# Shaping a minibinder for an ABM domain-containing protein

The target is an ABM domain-containing protein, or possibly one domain of it. Its binding site combines a helical surface with neighbouring strands.

Target sequence: MGVIRLTGHMDVPEDRVATVAAALPEHLRLTRAEPGCLRFDIGRDPACPIRFEVDEAFRDRAAFDAHQTRAAGSDWARITAGCTRVYSITEDG

Starting minibinder, 85 residues: SKDEREFDKALEKVMKELFKKLKDLGNEDILYSVKNMKGMLKAMRKAGFDAKLLMSILMRLRKAVLAGDYDTVMAVKFQLIQMTQ

Co-folded model of the target and the binder:
């Protein structure tokens, strides 16, 4: 049972960036409180302000899957719907 | 709305069909993934994602499972993650 890591970025249309940035602190707080969340970092690229860089790690597949279900029903999912995402998912071991 | 009610009914009906098929085949890893996707689809519907879009995704998943196309099943799971993560 290996650590699941998701890395990549989400690009937000210019006219939505302020709203997405405002929603980010609560999304971080809720996700970091989830059982099995080892790392959950989303930050804006200073060189590309529409780009949110994503780096997440979860203890195992069950923790990752539970996060996906909560995220799917979250305010974050609604606020960021339709944004372009480029993610890679890896499993250690 | 009518589309939302139709999706809610289709989700339950289709997932019952797929769970039975996957249990009969002994595909426990795929069964686990499809159960997870049911939860994601239900949560997305309640979060206000377009019901017609969710229906099309559900039907794509159904077709893939019934055809034994498990690469497409996992691509649908990745699609859902890409829409919500």
């Amino acid at each position: 049972m290996g650590v699941i890591r998701l890395t990549g970025h989400m690009d937000v249309p210019e006219d939505r960036v302020a709203t997405v940035a405002a929603a980010l602190p609560e999304h971080l707080r809720l996700t970091r409180a989830e059982p099995g969340c080892l790392r959950f970092d989303i930050g804006r690229d200073p060189a590309c302000p529409i780009r949110f860089e994503v780096d997440e790690a979860f203890r195992d597949r069950a923790a990752f899957d539970a996060h996906q279900t909560r995220a799917a029903g979250s305010d974050w999912a609604r606020i960021t719907a339709g944004c372009t995402r480029v993610y890679s998912i890896t499993e250690d071991g | 709305s009518k589309d939302e009610r139709e999706f809610d009914k289709a989700l339950e009906k289709v997932m019952k069909e797929l769970f039975k098929k996957l249990k009969d085949l002994g595909n426990e890893d795929i069964l686990y993934s499809v159960k997870n996707m049911k939860g994601m689809l239900k949560a997305m519907r309640k979060a206000g994602f377009d019901a017609k879009l969710l229906m099309s995704i559900l039907m794509r998943l159904r077709k893939a499972v019934l055809a034994g196309d498990y690469d497409t099943v996992m691509a649908v799971k990745f699609q859902l993650i890409q829409m919500t993560q």

All structures and binding outcomes here are computed predictions, and experiments might show something different. Each design is made from, and compared with, the best one so far, called the working design.

## M44I

Relative to the starting design, is M44I predicted to bind more tightly or more loosely?

More loosely. Met44, in the binder's second helix, rests against target Ala72. The isoleucine variant cannot be placed reliably on the target, so its contacts offer no explanation. Met44 stays.

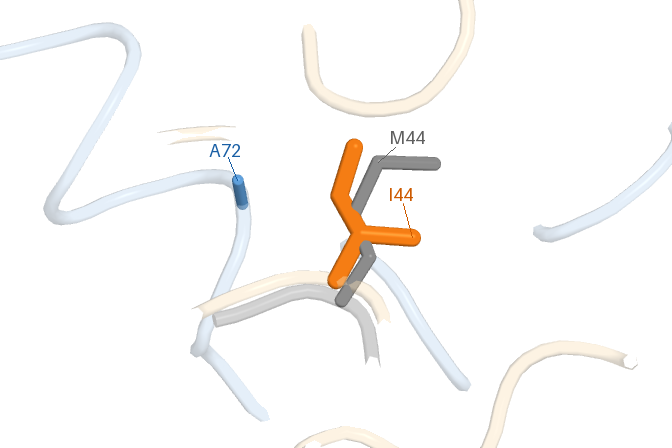
M44I beside target Ala72, with the old side chain in gray, the new one in orange and the target in blue. These views use one predicted model apiece and draw its polar contacts as dashes; the discussion ignores those that don't recur across predictions.

## Y32F

Is Y32F expected to bind the target worse?

No, about equally. Tyr32, in the binder's second helix, lies against target Asp65 and hydrogen-bonds to it. Phenylalanine lacks the hydroxyl and only grazes Asp65, suggesting that this bond contributes little. Tyr32 is retained.

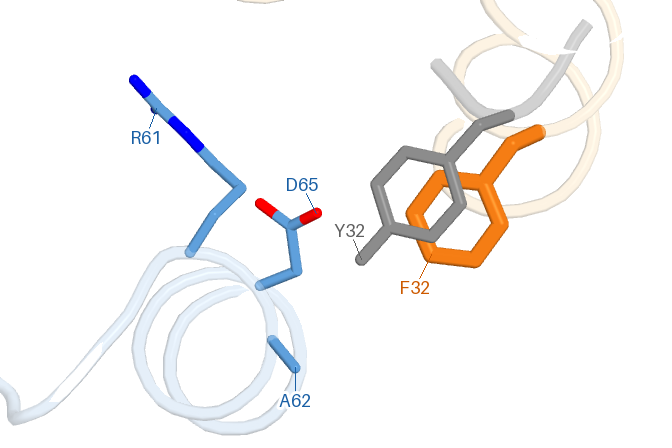
Y32F with target Arg61, Ala62 and Asp65.

## Q85N

What is the expected effect of Q85N?

It is expected to enhance binding greatly. Gln85, the binder's last residue, hydrogen-bonds to target Glu56, His67 and Gln68, and through its backbone to Tyr87. Asparagine keeps these bonds, trades packing against target Leu6 and Glu56 for Gln68, and adds a backbone bond to target Arg85. The shorter amide probably fits this polar site better. Q85N enters the working design.

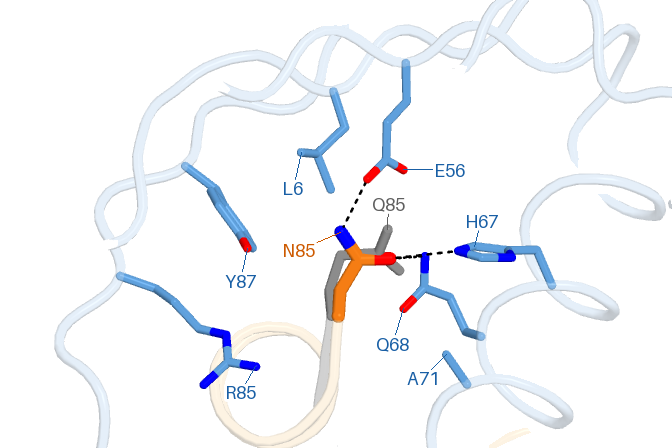
Q85N among target Leu6, Glu56, His67, Gln68, Arg85 and Tyr87.

## A47V

If we swap in A47V, does the binder's predicted hold change?

Yes, it holds on better. Both alanine and valine, in the binder's second helix, sit against target Gly73. Glycine has no side chain, so the larger valine may cover its exposed backbone more fully. A47V is carried forward.

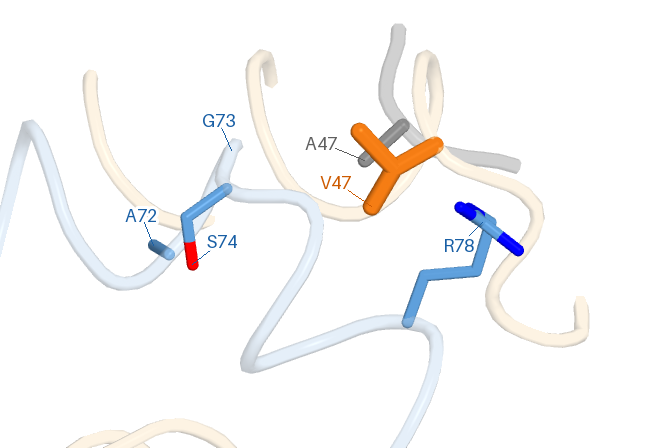
A47V near target Ala72, Gly73, Ser74 and Arg78.

## M44D

Does M44D hurt predicted binding?

Yes, severely. Binder Met44 offers target Ala72 a nonpolar surface, whereas the aspartate variant yields no dependable bound structure. Burying a charge beside a methyl group is probably costly. Met44 stays.

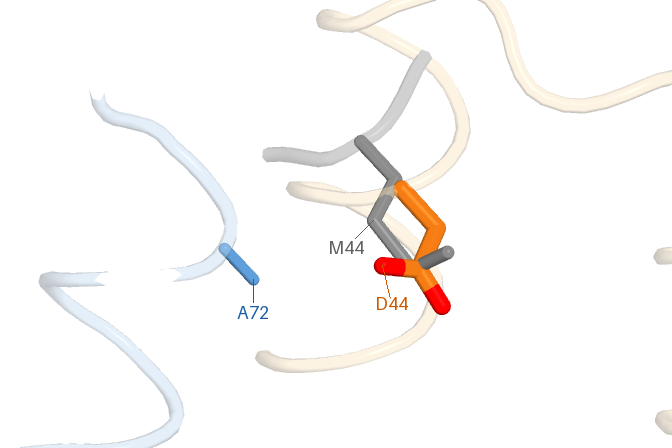
M44D beside target Ala72.

## N85Q

Would N85Q make a stronger or a weaker candidate?

Much weaker, by prediction. Restoring glutamine at the binder's end keeps the hydrogen bonds to target Glu56, His67 and Gln68 and renews contact with Leu6, but binder Gln82 stops packing against target Tyr87. The extra methylene seems to spoil the fit even with the same bonding partners. Asn85 remains.

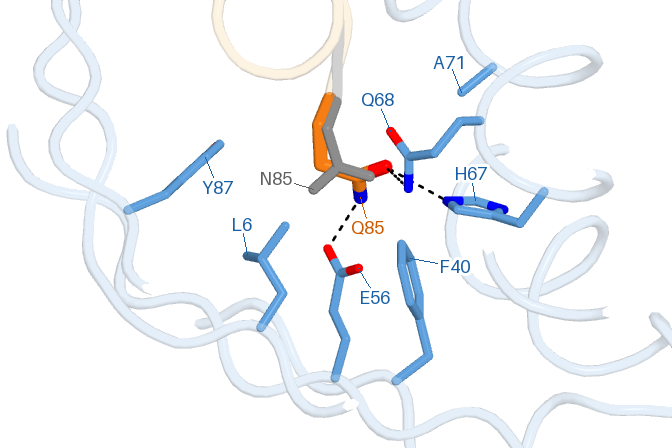
N85Q among target Leu6, Glu56, His67, Gln68 and Tyr87.

## M44L

Compared with the working design, is M44L modelled as tighter or looser?

Far looser. Leucine still touches target Ala72, but binder Met40 loses that contact, and binder Gln82 loses its packing and hydrogen bond with target Tyr87. Being nonpolar is apparently not enough, and methionine's flexible, unbranched shape may matter. Met44 is kept.

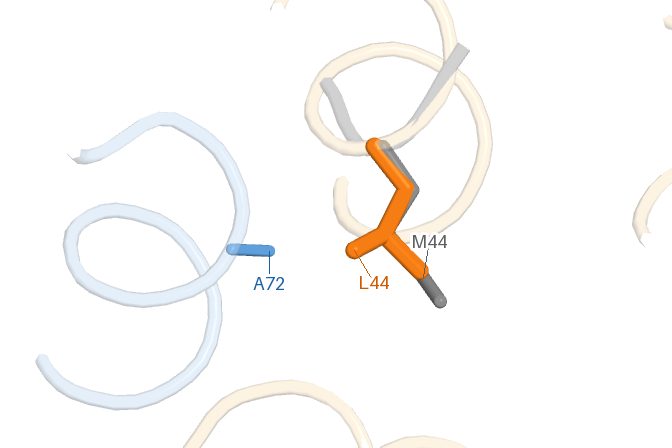
M44L beside target Ala72.

## F49L

Is F49L predicted to bind worse?

Yes, worse. Phe49, in a binder loop, spans target Ala77 and Ala81, while leucine reaches only Ala81. Binder Asn85 also loses its backbone bonds to target Arg85 and Tyr87, although binder Met83 gains one to Arg85. The broad ring probably covers the alanines better, and it stays.

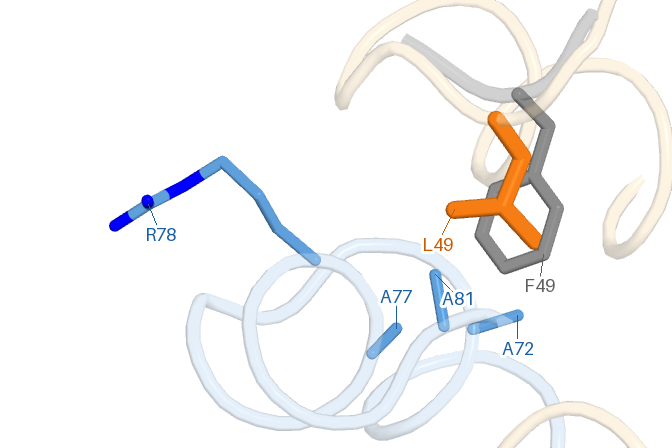
F49L with target Ala72, Ala77, Arg78 and Ala81.

## T84V

What is T84V expected to do to binding?

Essentially nothing. Thr84, in the binder's fourth helix, nestles against target Ala72 and Ala77. The similarly shaped valine keeps both contacts and adds target Ala71, so the hydroxyl appears dispensable. The working design keeps Thr84.

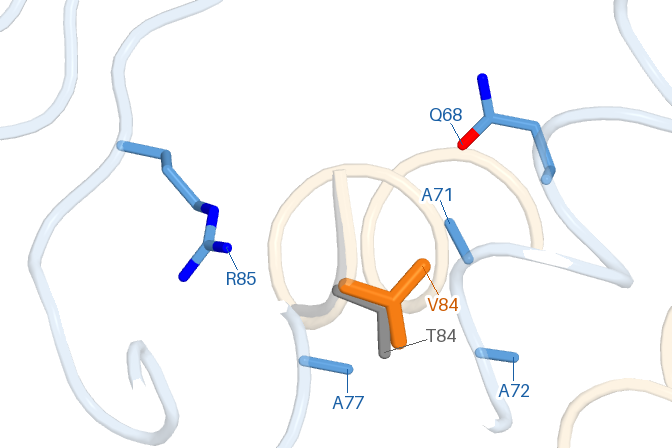
T84V near target Ala71, Ala72 and Ala77.

## M83D

With M83D swapped in, is the modelled grip any different?

Yes, it weakens. Both side chains, in the binder's fourth helix, only brush target Arg85, and aspartate forms no salt bridge with it. The contacts do not explain the loss. Met83 stays.

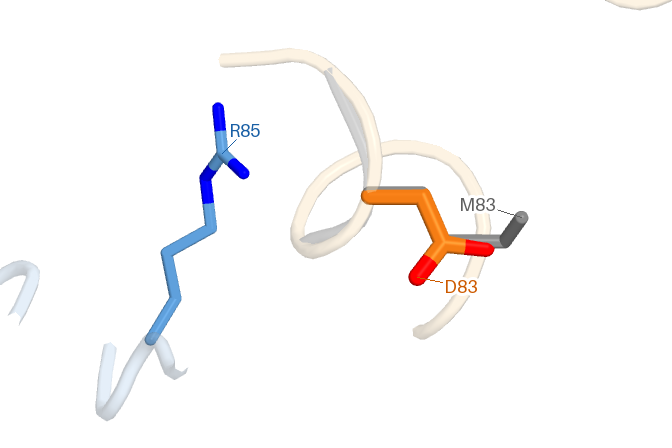
M83D beside target Arg85.

## M40A

Is M40A predicted to hurt binding?

Yes, it hurts. Met40, in the binder's second helix, lies across target Gln68 and Ala72. Alanine scarcely reaches Ala72, and binder Asn36 no longer packs against target Asp65. The short side chain probably leaves a gap, so Met40 is retained.

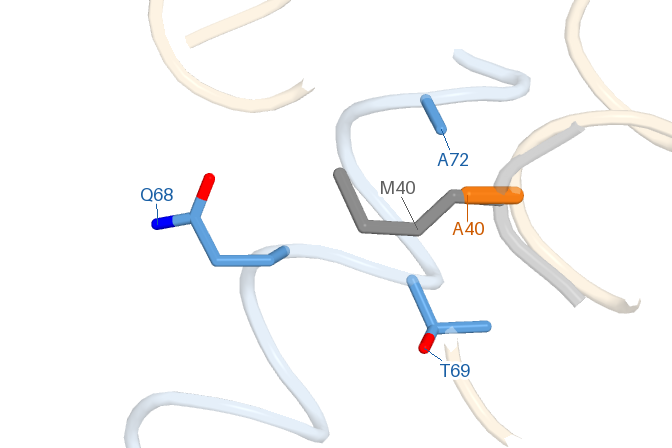
M40A with target Gln68, Thr69 and Ala72.

## K77E

Would K77E be a stronger or a weaker predicted binder?

Far weaker. Lys77, in the binder's fourth helix, forms a salt bridge with target Asp65 despite lying near the positive target Arg61. Glutamate removes the bridge and sets a negative charge beside Asp65, likely turning attraction into repulsion. Lys77 stays.

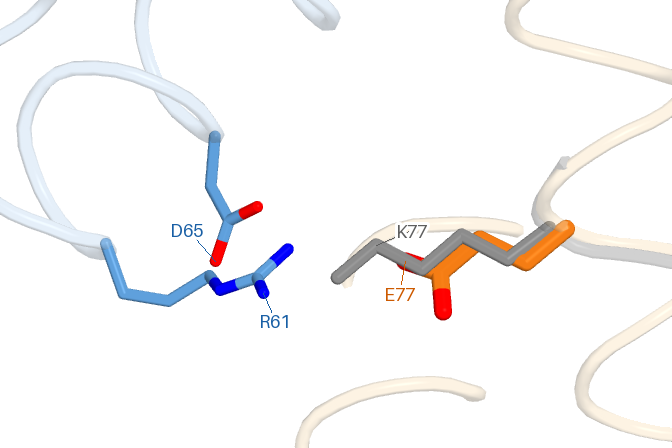
K77E with target Arg61 and Asp65.

## T84L

Does T84L tighten or loosen computed binding?

It loosens it greatly. Binder Thr84 touches target Ala72 and Ala77, but leucine keeps only Ala72, and binder Phe78 and Gln82 lose contacts with target Tyr87. Since valine is tolerated, the trouble is probably leucine's size or shape. Thr84 remains.

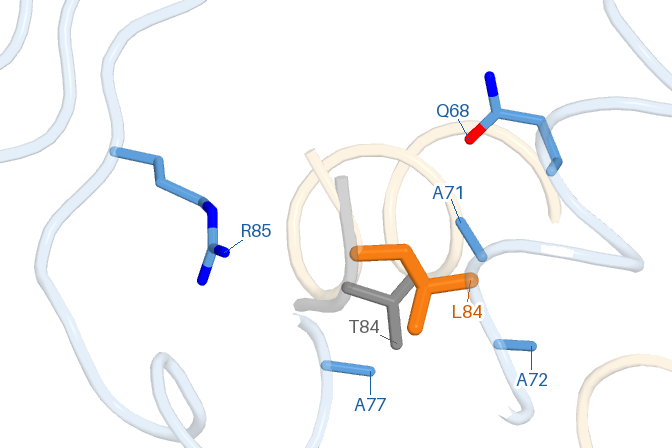
T84L near target Gln68, Ala71, Ala72 and Ala77.

## I81M

Is I81M expected to bind less well?

Yes, much less well. Ile81, in the binder's fourth helix, fits against target Phe64, Gln68 and Ile89. Methionine keeps the latter two and reaches target Leu6 and Tyr87, but loses Phe64. Compact, branched packing may be worth more here than reach. Ile81 is kept.

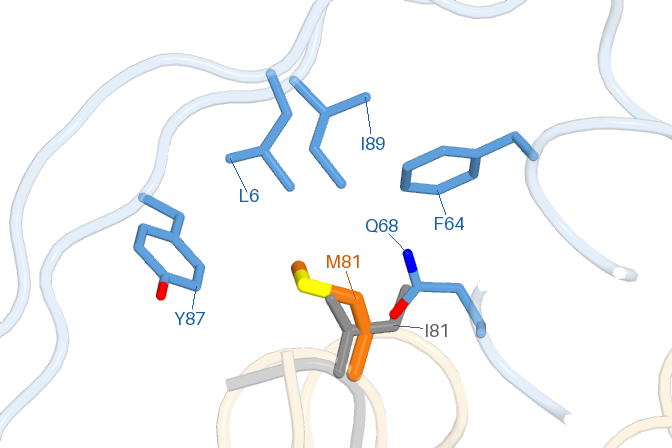
I81M among target Leu6, Phe64, Gln68, Tyr87 and Ile89.

## M44S

What effect should we expect from M44S?

It is predicted to diminish binding sharply. Small, polar serine hardly meets target Ala72, which binder Met44 covers. This again suggests a need for a long, pliable, nonpolar side chain. Met44 stays.

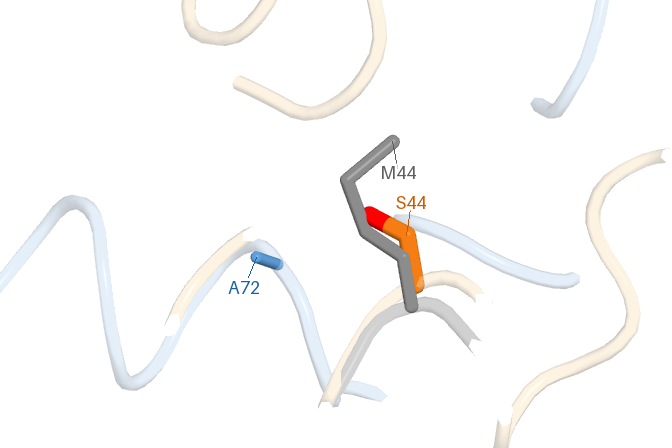
M44S beside target Ala72.

## A43G

If we swap in A43G, does the modelled binder hold on differently?

Yes, it holds on better. Ala43, in the binder's second helix, presses on target Ala72, while glycine only skims Ala72 and Gly73. However, binder Met44 gains a backbone-to-backbone hydrogen bond with Ala72, and binder Val47 now reaches target Arg78. Removing the methyl group may let the helices approach more closely. A43G joins the working design.

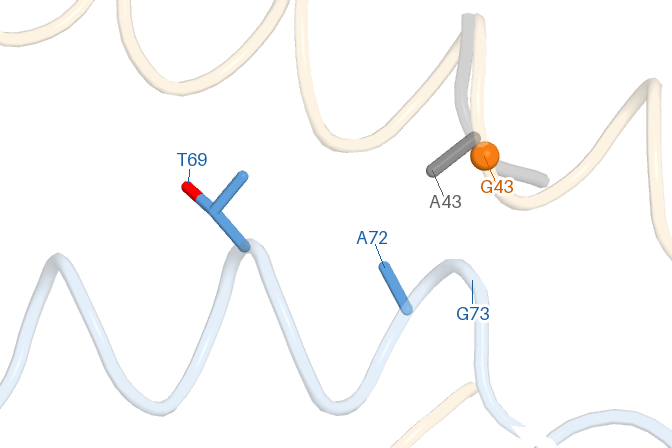
A43G with target Thr69, Ala72 and Gly73.

## F49I

Does F49I harm computed binding?

Yes, it does. Isoleucine makes only glancing contact with target Ala77 and Ala81, both covered by binder Phe49. Despite new contacts elsewhere, binder Asn85 loses its backbone bonds to target Arg85 and Tyr87, as with leucine. The ring may help seat the binder's end, and it is retained.

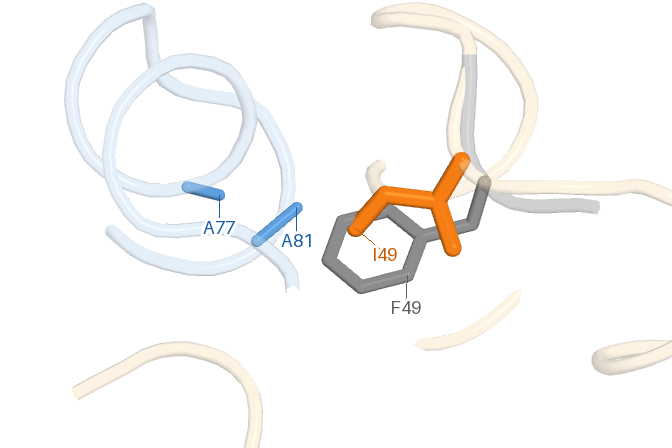
F49I with target Ala77 and Ala81.

## I30A

Would I30A make a stronger or a weaker candidate?

Neither, as it is predicted to be about equivalent. At this position in the binder's second helix, neither side chain makes lasting contact with the target. Binder Gln82 loses its packing against target Arg85 at no apparent cost. Ile30 stays.

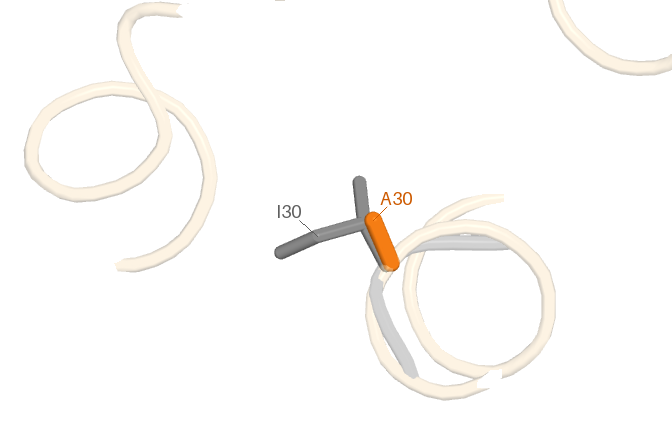
I30A, with no target residue near enough to be drawn.

## The resulting design

The best design overall is A43G/A47V/Q85N, predicted to bind far better than the start, with a confidently modelled interface.

Final sequence: SKDEREFDKALEKVMKELFKKLKDLGNEDILYSVKNMKGMLKGMRKVGFDAKLLMSILMRLRKAVLAGDYDTVMAVKFQLIQMTN

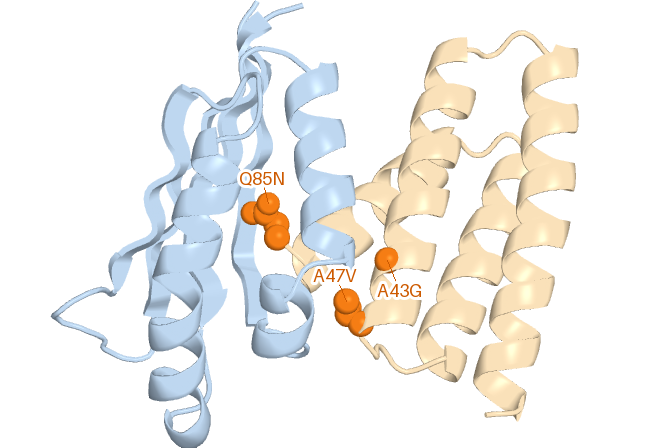
The whole final complex, with the target in pale blue, the binder in pale orange and the A43G/A47V/Q85N substitutions as orange spheres.

## What does this target want from a binder?

Over the target's small residues Ala72, Gly73, Ala77 and Ala81, the predictions favor close, mostly nonpolar cover. The binder supplies it with flexible Met40 and Met44, Val47, aromatic Phe49 and a compact threonine or valine at 84, while Gly43 appears to leave room for a close approach.

Elsewhere, they favor binder Ile81 against target Phe64 and Ile89, positive binder Lys77 opposite target Asp65, and the short amide of binder Asn85 among target Glu56, His67 and Gln68.

In the binder, the predictions argue against branched, small or acidic replacements at 44, alanine at 40, leucine or isoleucine at 49, and negative charge at 77 or 83. They also disfavor longer side chains at 81, 84 and 85, where even a modest change in reach can carry a large predicted cost.